Substitutions in a helical minibinder against the chromophore lyase CpcS/CpeS

The binder covers a face of beta strands, and the loops at its edge, on the chromophore lyase CpcS/CpeS from Prochlorothrix hollandica. Aromatic and aliphatic side chains share this surface with a few charged and polar ones. All structures and outcomes here come from prediction, so they are plausible estimates and not measurements.

Target sequence: MTIVQFMAHSSGKWVSHRTRYPLLAAESRTQSEKITLFQEHLPPTSALVVELCNKGNVDPQSALGGLLTRWDKATGRSAGSSLYVPLEPGTTLDPASIPSTLEQSQGDPFLWRVSGQGVNLGRYKQQNEGWVWITAQAGICTEERIWFPGENLRLRSSLSHHGDQTYGHVSFYSEILMGAAGTKP

Starting binder, 71 residues: SDSAVLFHMVDTYLYLIEKKPKKEIEKRIKALLVKILKEFSEEEKEILKEFVKKNYPDVEPIFLKILAKSS

Modelled complex:
Amino acid sequence: MTIVQFMAHSSGKWVSHRTRYPLLAAESRTQSEKITLFQEHLPPTSALVVELCNKGNVDPQSALGGLLTRWDKATGRSAGSSLYVPLEPGTTLDPASIPSTLEQSQGDPFLWRVSGQGVNLGRYKQQNEGWVWITAQAGICTEERIWFPGENLRLRSSLSHHGDQTYGHVSFYSEILMGAAGTKP
Amino acid sequence: SDSAVLFHMVDTYLYLIEKKPKKEIEKRIKALLVKILKEFSEEEKEILKEFVKKNYPDVEPIFLKILAKSS
Repeated sequence: MTIVQFMAHSSGKWVSHRTRYPLLAAESRTQSEKITLFQEHLPPTSALVVELCNKGNVDPQSALGGLLTRWDKATGRSAGSSLYVPLEPGTTLDPASIPSTLEQSQGDPFLWRVSGQGVNLGRYKQQNEGWVWITAQAGICTEERIWFPGENLRLRSSLSHHGDQTYGHVSFYSEILMGAAGTKP
Repeated sequence: SDSAVLFHMVDTYLYLIEKKPKKEIEKRIKALLVKILKEFSEEEKEILKEFVKKNYPDVEPIFLKILAKSS
């Protein structure tokens, strides 16, 4: 599965059950919540993708498309949105603009991530029949591991750490596709 | 399915152990793995052994000790 096929397969409405497990605090509780995700695979020519590339001083022709995500809280209120734009392998960026937290992934292709918190640089790679997306902001590195064990089931884990390899918690997401957008041409 | 979820949790925890986390975190992960592996059938445990040998060779000795404790 290519990164483009991965983004296409991610399109649709997902019901997501998140469980967060603390790894450090002795008295911390496991936390669970349900959210609804709406994801859309954007072509590389999409205005949103081109605008993000221009903001990042990256040639828009380097973009492989985008994955636009919107999520709602259980209360029905919109909680946020994000856009992921993987770049073609071999695309180079100004070394001064690459956070040091991404240096361990040197050689992996870049992605851009935009959210309500701003624009972040990351990297992506294929691993263990799944995908790893790594983003960095403010000295925190977030790694997302994503796998499709079936057509309508998606599993994700999220790991955040500082540069000292301190992992305070891990989050697991079990996501079920409720309606596949773009299932037929 | 519950089986795919548990497998993904094991994969994630083995990835974390491979990163050589601080001792407190590693101890916590090992304890969680012992609990999780009790939910695996013998057939599923054999599949997992092959997966670990292929994808986490440096962690395999630790994994086999954890698996023995989960029995």

The binder's first helix lies across the strands, running from the target's P149, W147 and L155, past S157 and F172, to L159 and Y167. The target's E143 and R145 flank this path, and the binder's second helix meets the target loop bearing L23 and L24. Each round alters the best design so far and is compared with it.

Round 1 makes H8L+Y56H, and the design scores about level with the start. In the first helix, leucine keeps the histidine's packing against target L155 and R156 and adds F172, but gives up W147 and a hydrogen bond to the S157 backbone. At binder loop position 56, histidine loses the tyrosine's hydrogen bonds to target N128 and R145. Either these bonds matter little or the new packing offsets them. Neither substitution is kept.

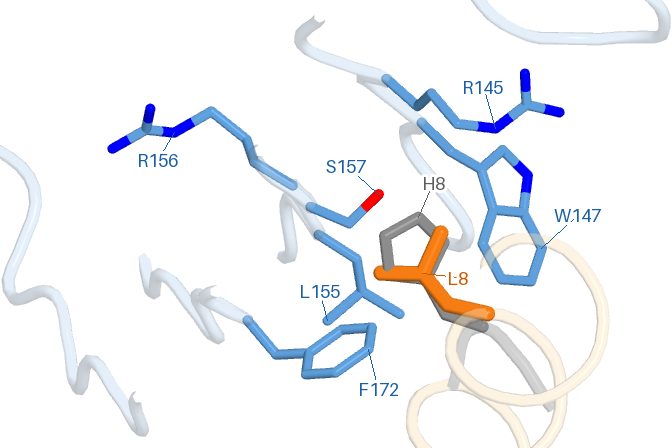
H8L beside target W147, L155, S157 and F172, with the old side chain in gray, the new one in orange and target residues in blue. Each close-up shows one of several predicted models, with close polar atoms joined by dashes; only those that persist from model to model count as bonds in the text.

In round 2, Y15M+K22S is a predicted loss. Binder Y15, on the first helix, hydrogen-bonds to target E143 and rests against R145 and L159, while K22, in the following loop, forms a salt bridge with target D164 and a hydrogen bond with T166. The variant cannot be placed reliably on the target, so there are no new contacts to interpret. Removing both polar attachments at once may be the cause, and the starting design stays.

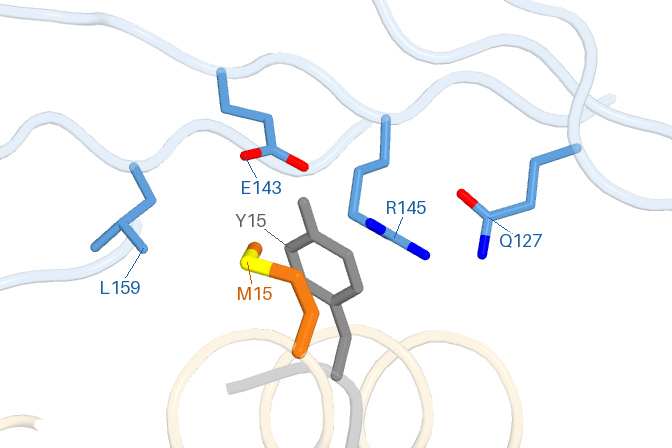
Y15M with target E143, R145 and L159.

Round 3 tries Y13F, which is computed to be favorable. Both rings lie against target V170 and F172, and binder L32 now packs against target Y21 as well. The only chemical difference is a hydroxyl that had no hydrogen bond to the target, so a purely nonpolar ring probably suits this greasy patch better. Y13F is carried forward.

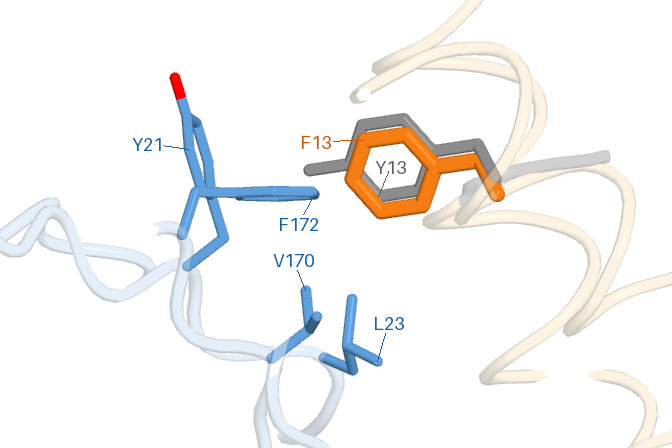
Y13F with target Y21, V170 and F172.

With K19R+E24D, round 4 gives a much poorer predicted binder. At the end of the first helix, the lysine only grazes the target, whereas arginine forms a salt bridge with target E143 and a backbone hydrogen bond with Q165. On the second helix, the shorter aspartate loses the glutamate's contact with target L24, and binder H8 also parts from target R145. These changes do not readily explain so large a drop, and the pair is discarded.

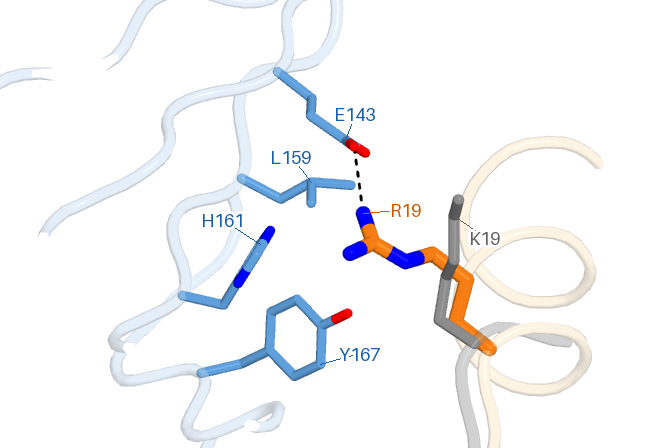
K19R with target E143, L159 and Y167.

Round 5, F13V+R28H, scores below the best design so far. Valine hardly reaches target F172 and leaves V170, where the phenylalanine covered both. On the second helix, histidine stays against target L23 and moves the arginine's hydrogen bond from the backbone of target P22 to that of L23. Uncovering the nonpolar patch seems the likelier cost, though the two substitutions are not separated. Both are dropped.

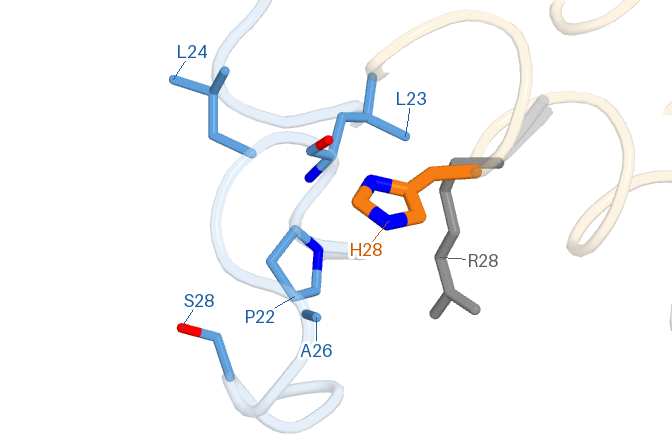
R28H with target P22, L23 and A26.

Round 6 combines Y15R+L32I, with no clear predicted change. Arginine turns the tyrosine's hydrogen bond with target E143 into a salt bridge, but it also brings a positive charge close to target R145, so attraction and repulsion may cancel. Isoleucine, on the second helix, meets target Y21 as leucine does. The pair is not adopted.

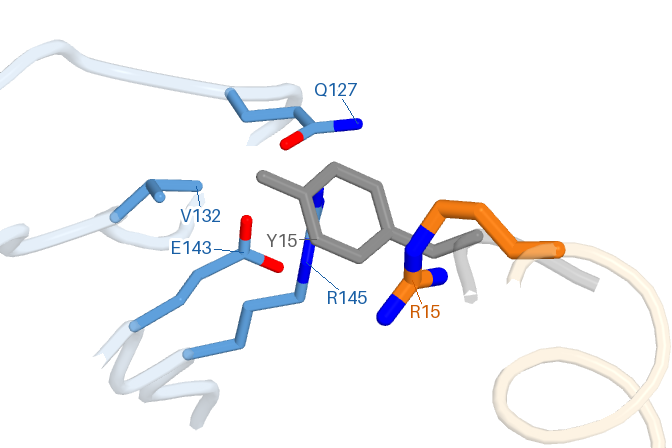
Y15R with target E143 and R145.

A4L, in round 7, is computed to be roughly neutral. Near the start of the first helix, alanine touches target W147 and P149, and leucine touches only P149. The extra bulk appears to find nothing useful to fill at this edge of the site, and alanine remains.

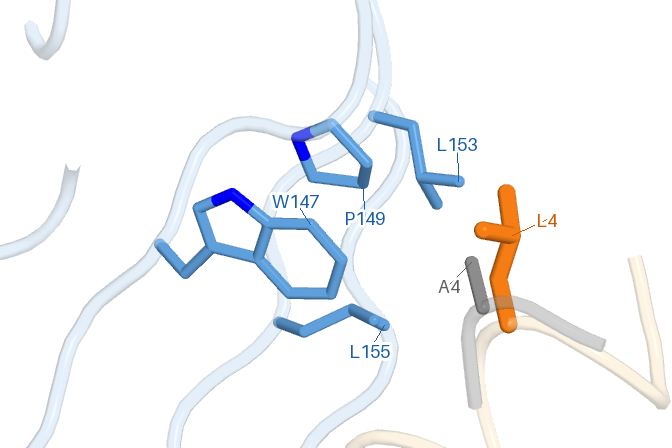
A4L with target W147 and P149.

Round 8 tests H8Q alone and is inferior by the score. The histidine ring packs against target R145, W147, L155 and R156, of which glutamine retains just L155. Binder Y56 also loses its hydrogen bond to target R145. A flexible polar amide probably fills this largely nonpolar spot less well than a ring or a leucine, and it is not kept.

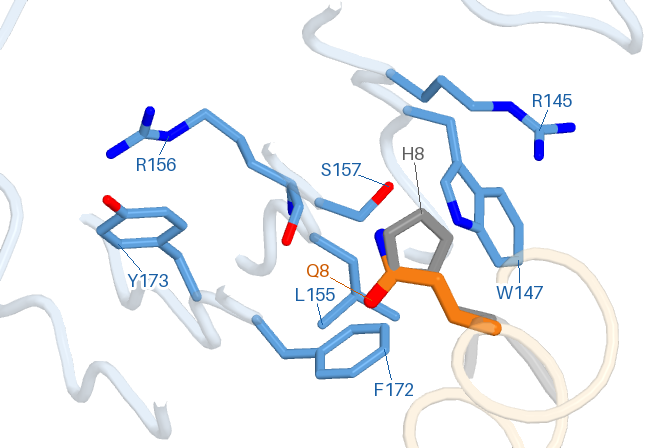
H8Q with target R145, W147, L155 and R156.

In round 9, I25L+L32V brings a large predicted loss. Binder I25, on the second helix, sits between two target loops, touching L23 and L24 on one and T166 and Y167 on the other. Leucine holds only L23 and Y167, while the smaller valine at binder position 32 still reaches target Y21. Isoleucine's branching near the backbone may fit the gap particularly well, but the valine could share the blame. The design reverts at both positions.

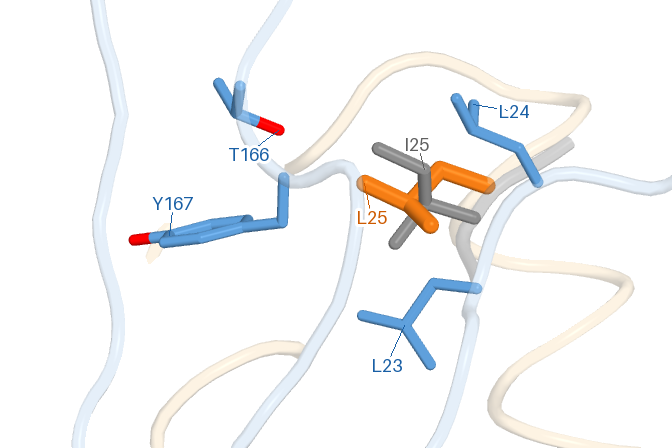
I25L with target L23, L24, T166 and Y167.

Round 10 makes K22R, which scores about the same as the best design so far. In that design the lysine only brushes target D164, Q165 and T166, while arginine packs against T166 and hydrogen-bonds to it. A hydrogen bond on an exposed loop competes with water, which may be why it adds so little. Lysine stays.

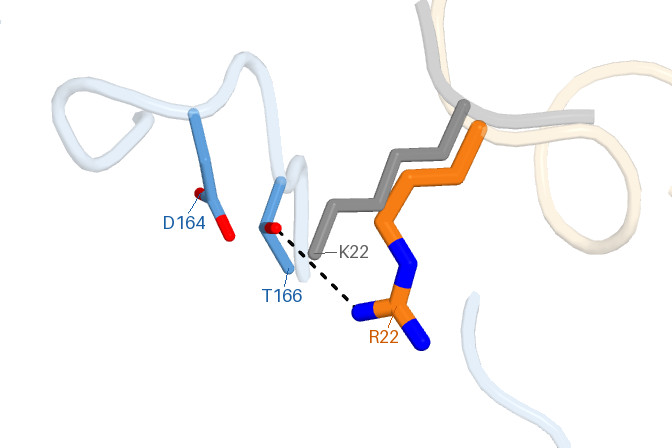
K22R with target D164 and T166.

For A4M in round 11, the prediction is essentially unchanged. Methionine touches target W147 and P149 just as alanine does, and binder H8 and Y56 lose their contacts with target R145. As with leucine, a longer side chain here shows no benefit, so alanine is retained.

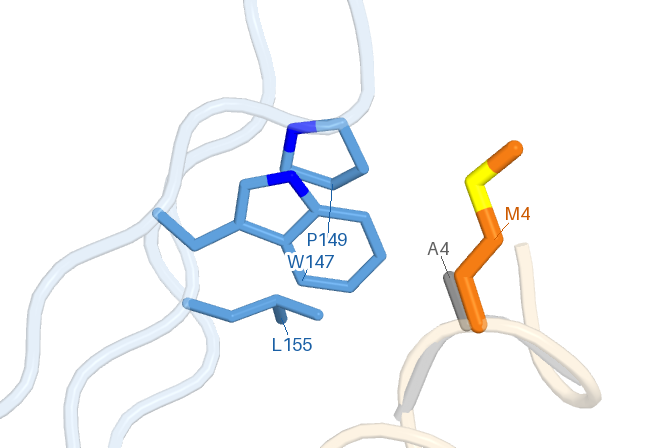
A4M with target W147 and P149.

Round 12 pairs H8F+M9Q for a predicted gain. Phenylalanine keeps the histidine's packing against target R145, W147, L155 and R156 and extends it to S157 and F172. Next to it on the helix, glutamine stays against target F172 but lacks the methionine's contact with Y21. A larger nonpolar ring plausibly fills the site more completely, which fits the earlier results with leucine and glutamine at position 8, although neither substitution is tested alone. Both are carried forward.

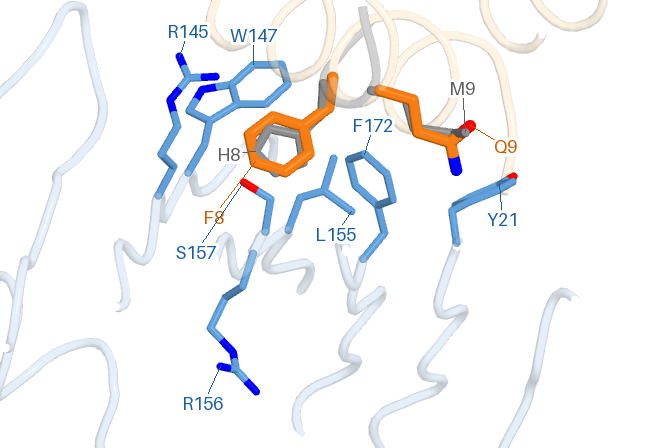
H8F+M9Q with target Y21, W147, L155, S157 and F172.

Round 13 applies Y15M+K19R, and the result is superior by the score. Methionine gives up the tyrosine's hydrogen bond to target E143 and its packing on L159, resting only against R145. Arginine, a helical turn along, replaces a loosely placed lysine, forming a salt bridge with target E143 and a backbone hydrogen bond with Q165. Binder Q9 gains a hydrogen bond to target Y21, while T12 loses its own to target S157. The two substitutions may cooperate, with arginine taking over E143 as tyrosine releases it. Each appeared earlier in a losing pair, so their value may depend on their neighbors, or K22S and E24D may have caused those losses. Both join the best design so far.

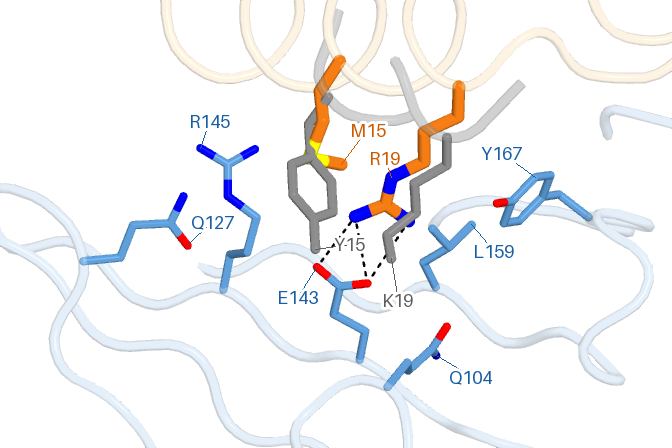
Y15M+K19R with target E143, R145, L159 and Y167.

Round 14, R19K+P21I, is computed to be unfavorable. Lysine preserves the salt bridge with target E143, but the backbone hydrogen bond with Q165 disappears. In the binder's loop, isoleucine lies against target Y167 as proline does. The missing bond or the loss of proline's rigidity could account for the result, and neither change is kept.

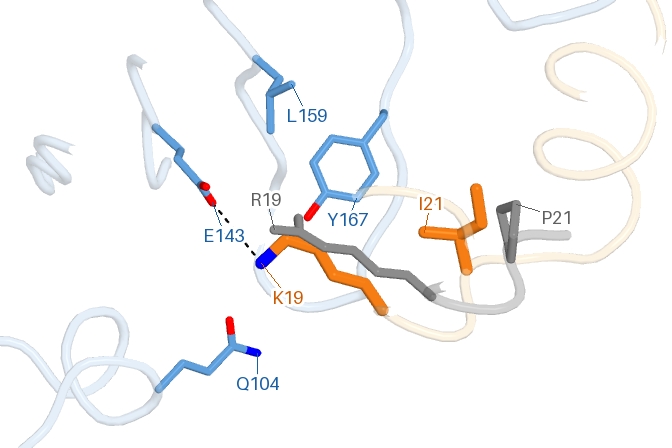
R19K+P21I with target E143 and Y167.

In round 15, R19K+L32F scores far below the best design so far. This time lysine loses both the salt bridge with target E143 and the bond with Q165. Phenylalanine spreads beyond the leucine's contact with target Y21 to P22, L23 and T30, while binder F8 parts from target R145. The bulky ring may shift how the helices sit, so a wider contact need not mean a better fit, but its effect is entangled with that of the lysine. The pair is set aside.

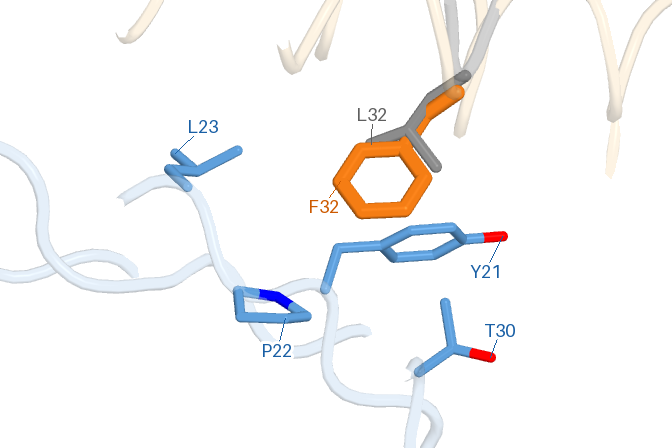
L32F with target Y21, P22, L23 and T30.

Round 16 trims the second helix with I29V+L32A, giving a poorer predicted binder. Valine, like isoleucine, only skims target L23. Alanine still touches target Y21, but binder Q9 no longer packs against that ring. The smaller side chains may loosen the packing around target Y21 or between the binder's own helices, and both are left out.

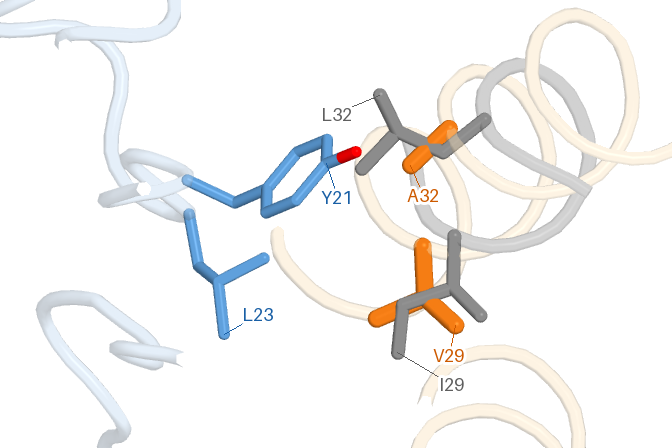
I29V+L32A with target Y21 and L23.

The best design overall is the one from round 13, carrying H8F+M9Q+Y13F+Y15M+K19R. It scores far above the start, and its interface is predicted with confidence.

Final binder: SDSAVLFFQVDTFLMLIERKPKKEIEKRIKALLVKILKEFSEEEKEILKEFVKKNYPDVEPIFLKILAKSS

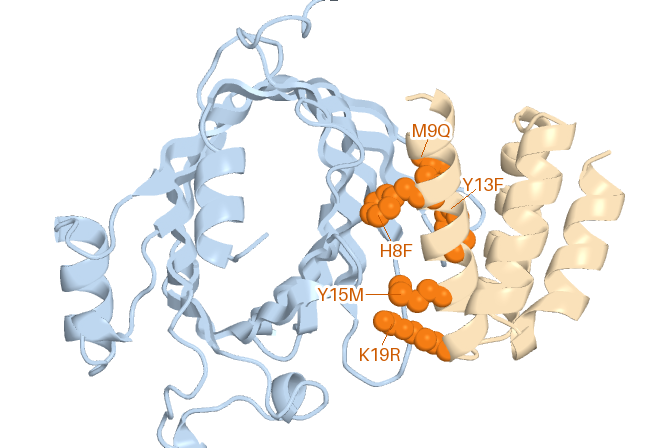
The whole final complex, with the target in pale blue, the binder in pale orange and the side chains that differ from the start as orange spheres.

The predictions favor a binder whose first helix lays nonpolar rings on the target's strands: phenylalanine at position 8 against target W147, L155 and F172, and at position 13 against target Y21, V170 and F172. Position 13 has the most direct support, since Y13F improves the prediction by itself. Polar partners belong around this core. In the final model, binder Q9 hydrogen-bonds to target Y21, D11 and T12 engage target R145, and R19, accompanied by M15, pairs with target E143. Binder L16 covers target L159 and Y167, though it is never varied, nor are D11 and T12.

On the second helix, the predictions favor keeping isoleucine at position 25 between the target's loops, and a leucine-sized side chain at position 32 against target Y21. They show no reward for enlarging binder A4 or for arginine at position 22, and they disfavor glutamine at position 8. Valine at 13, serine at 22, aspartate at 24, leucine at 25, a return to lysine at 19 beside M15, and much smaller or larger residues at 32 are also best avoided, with the caution that each is seen only alongside another substitution.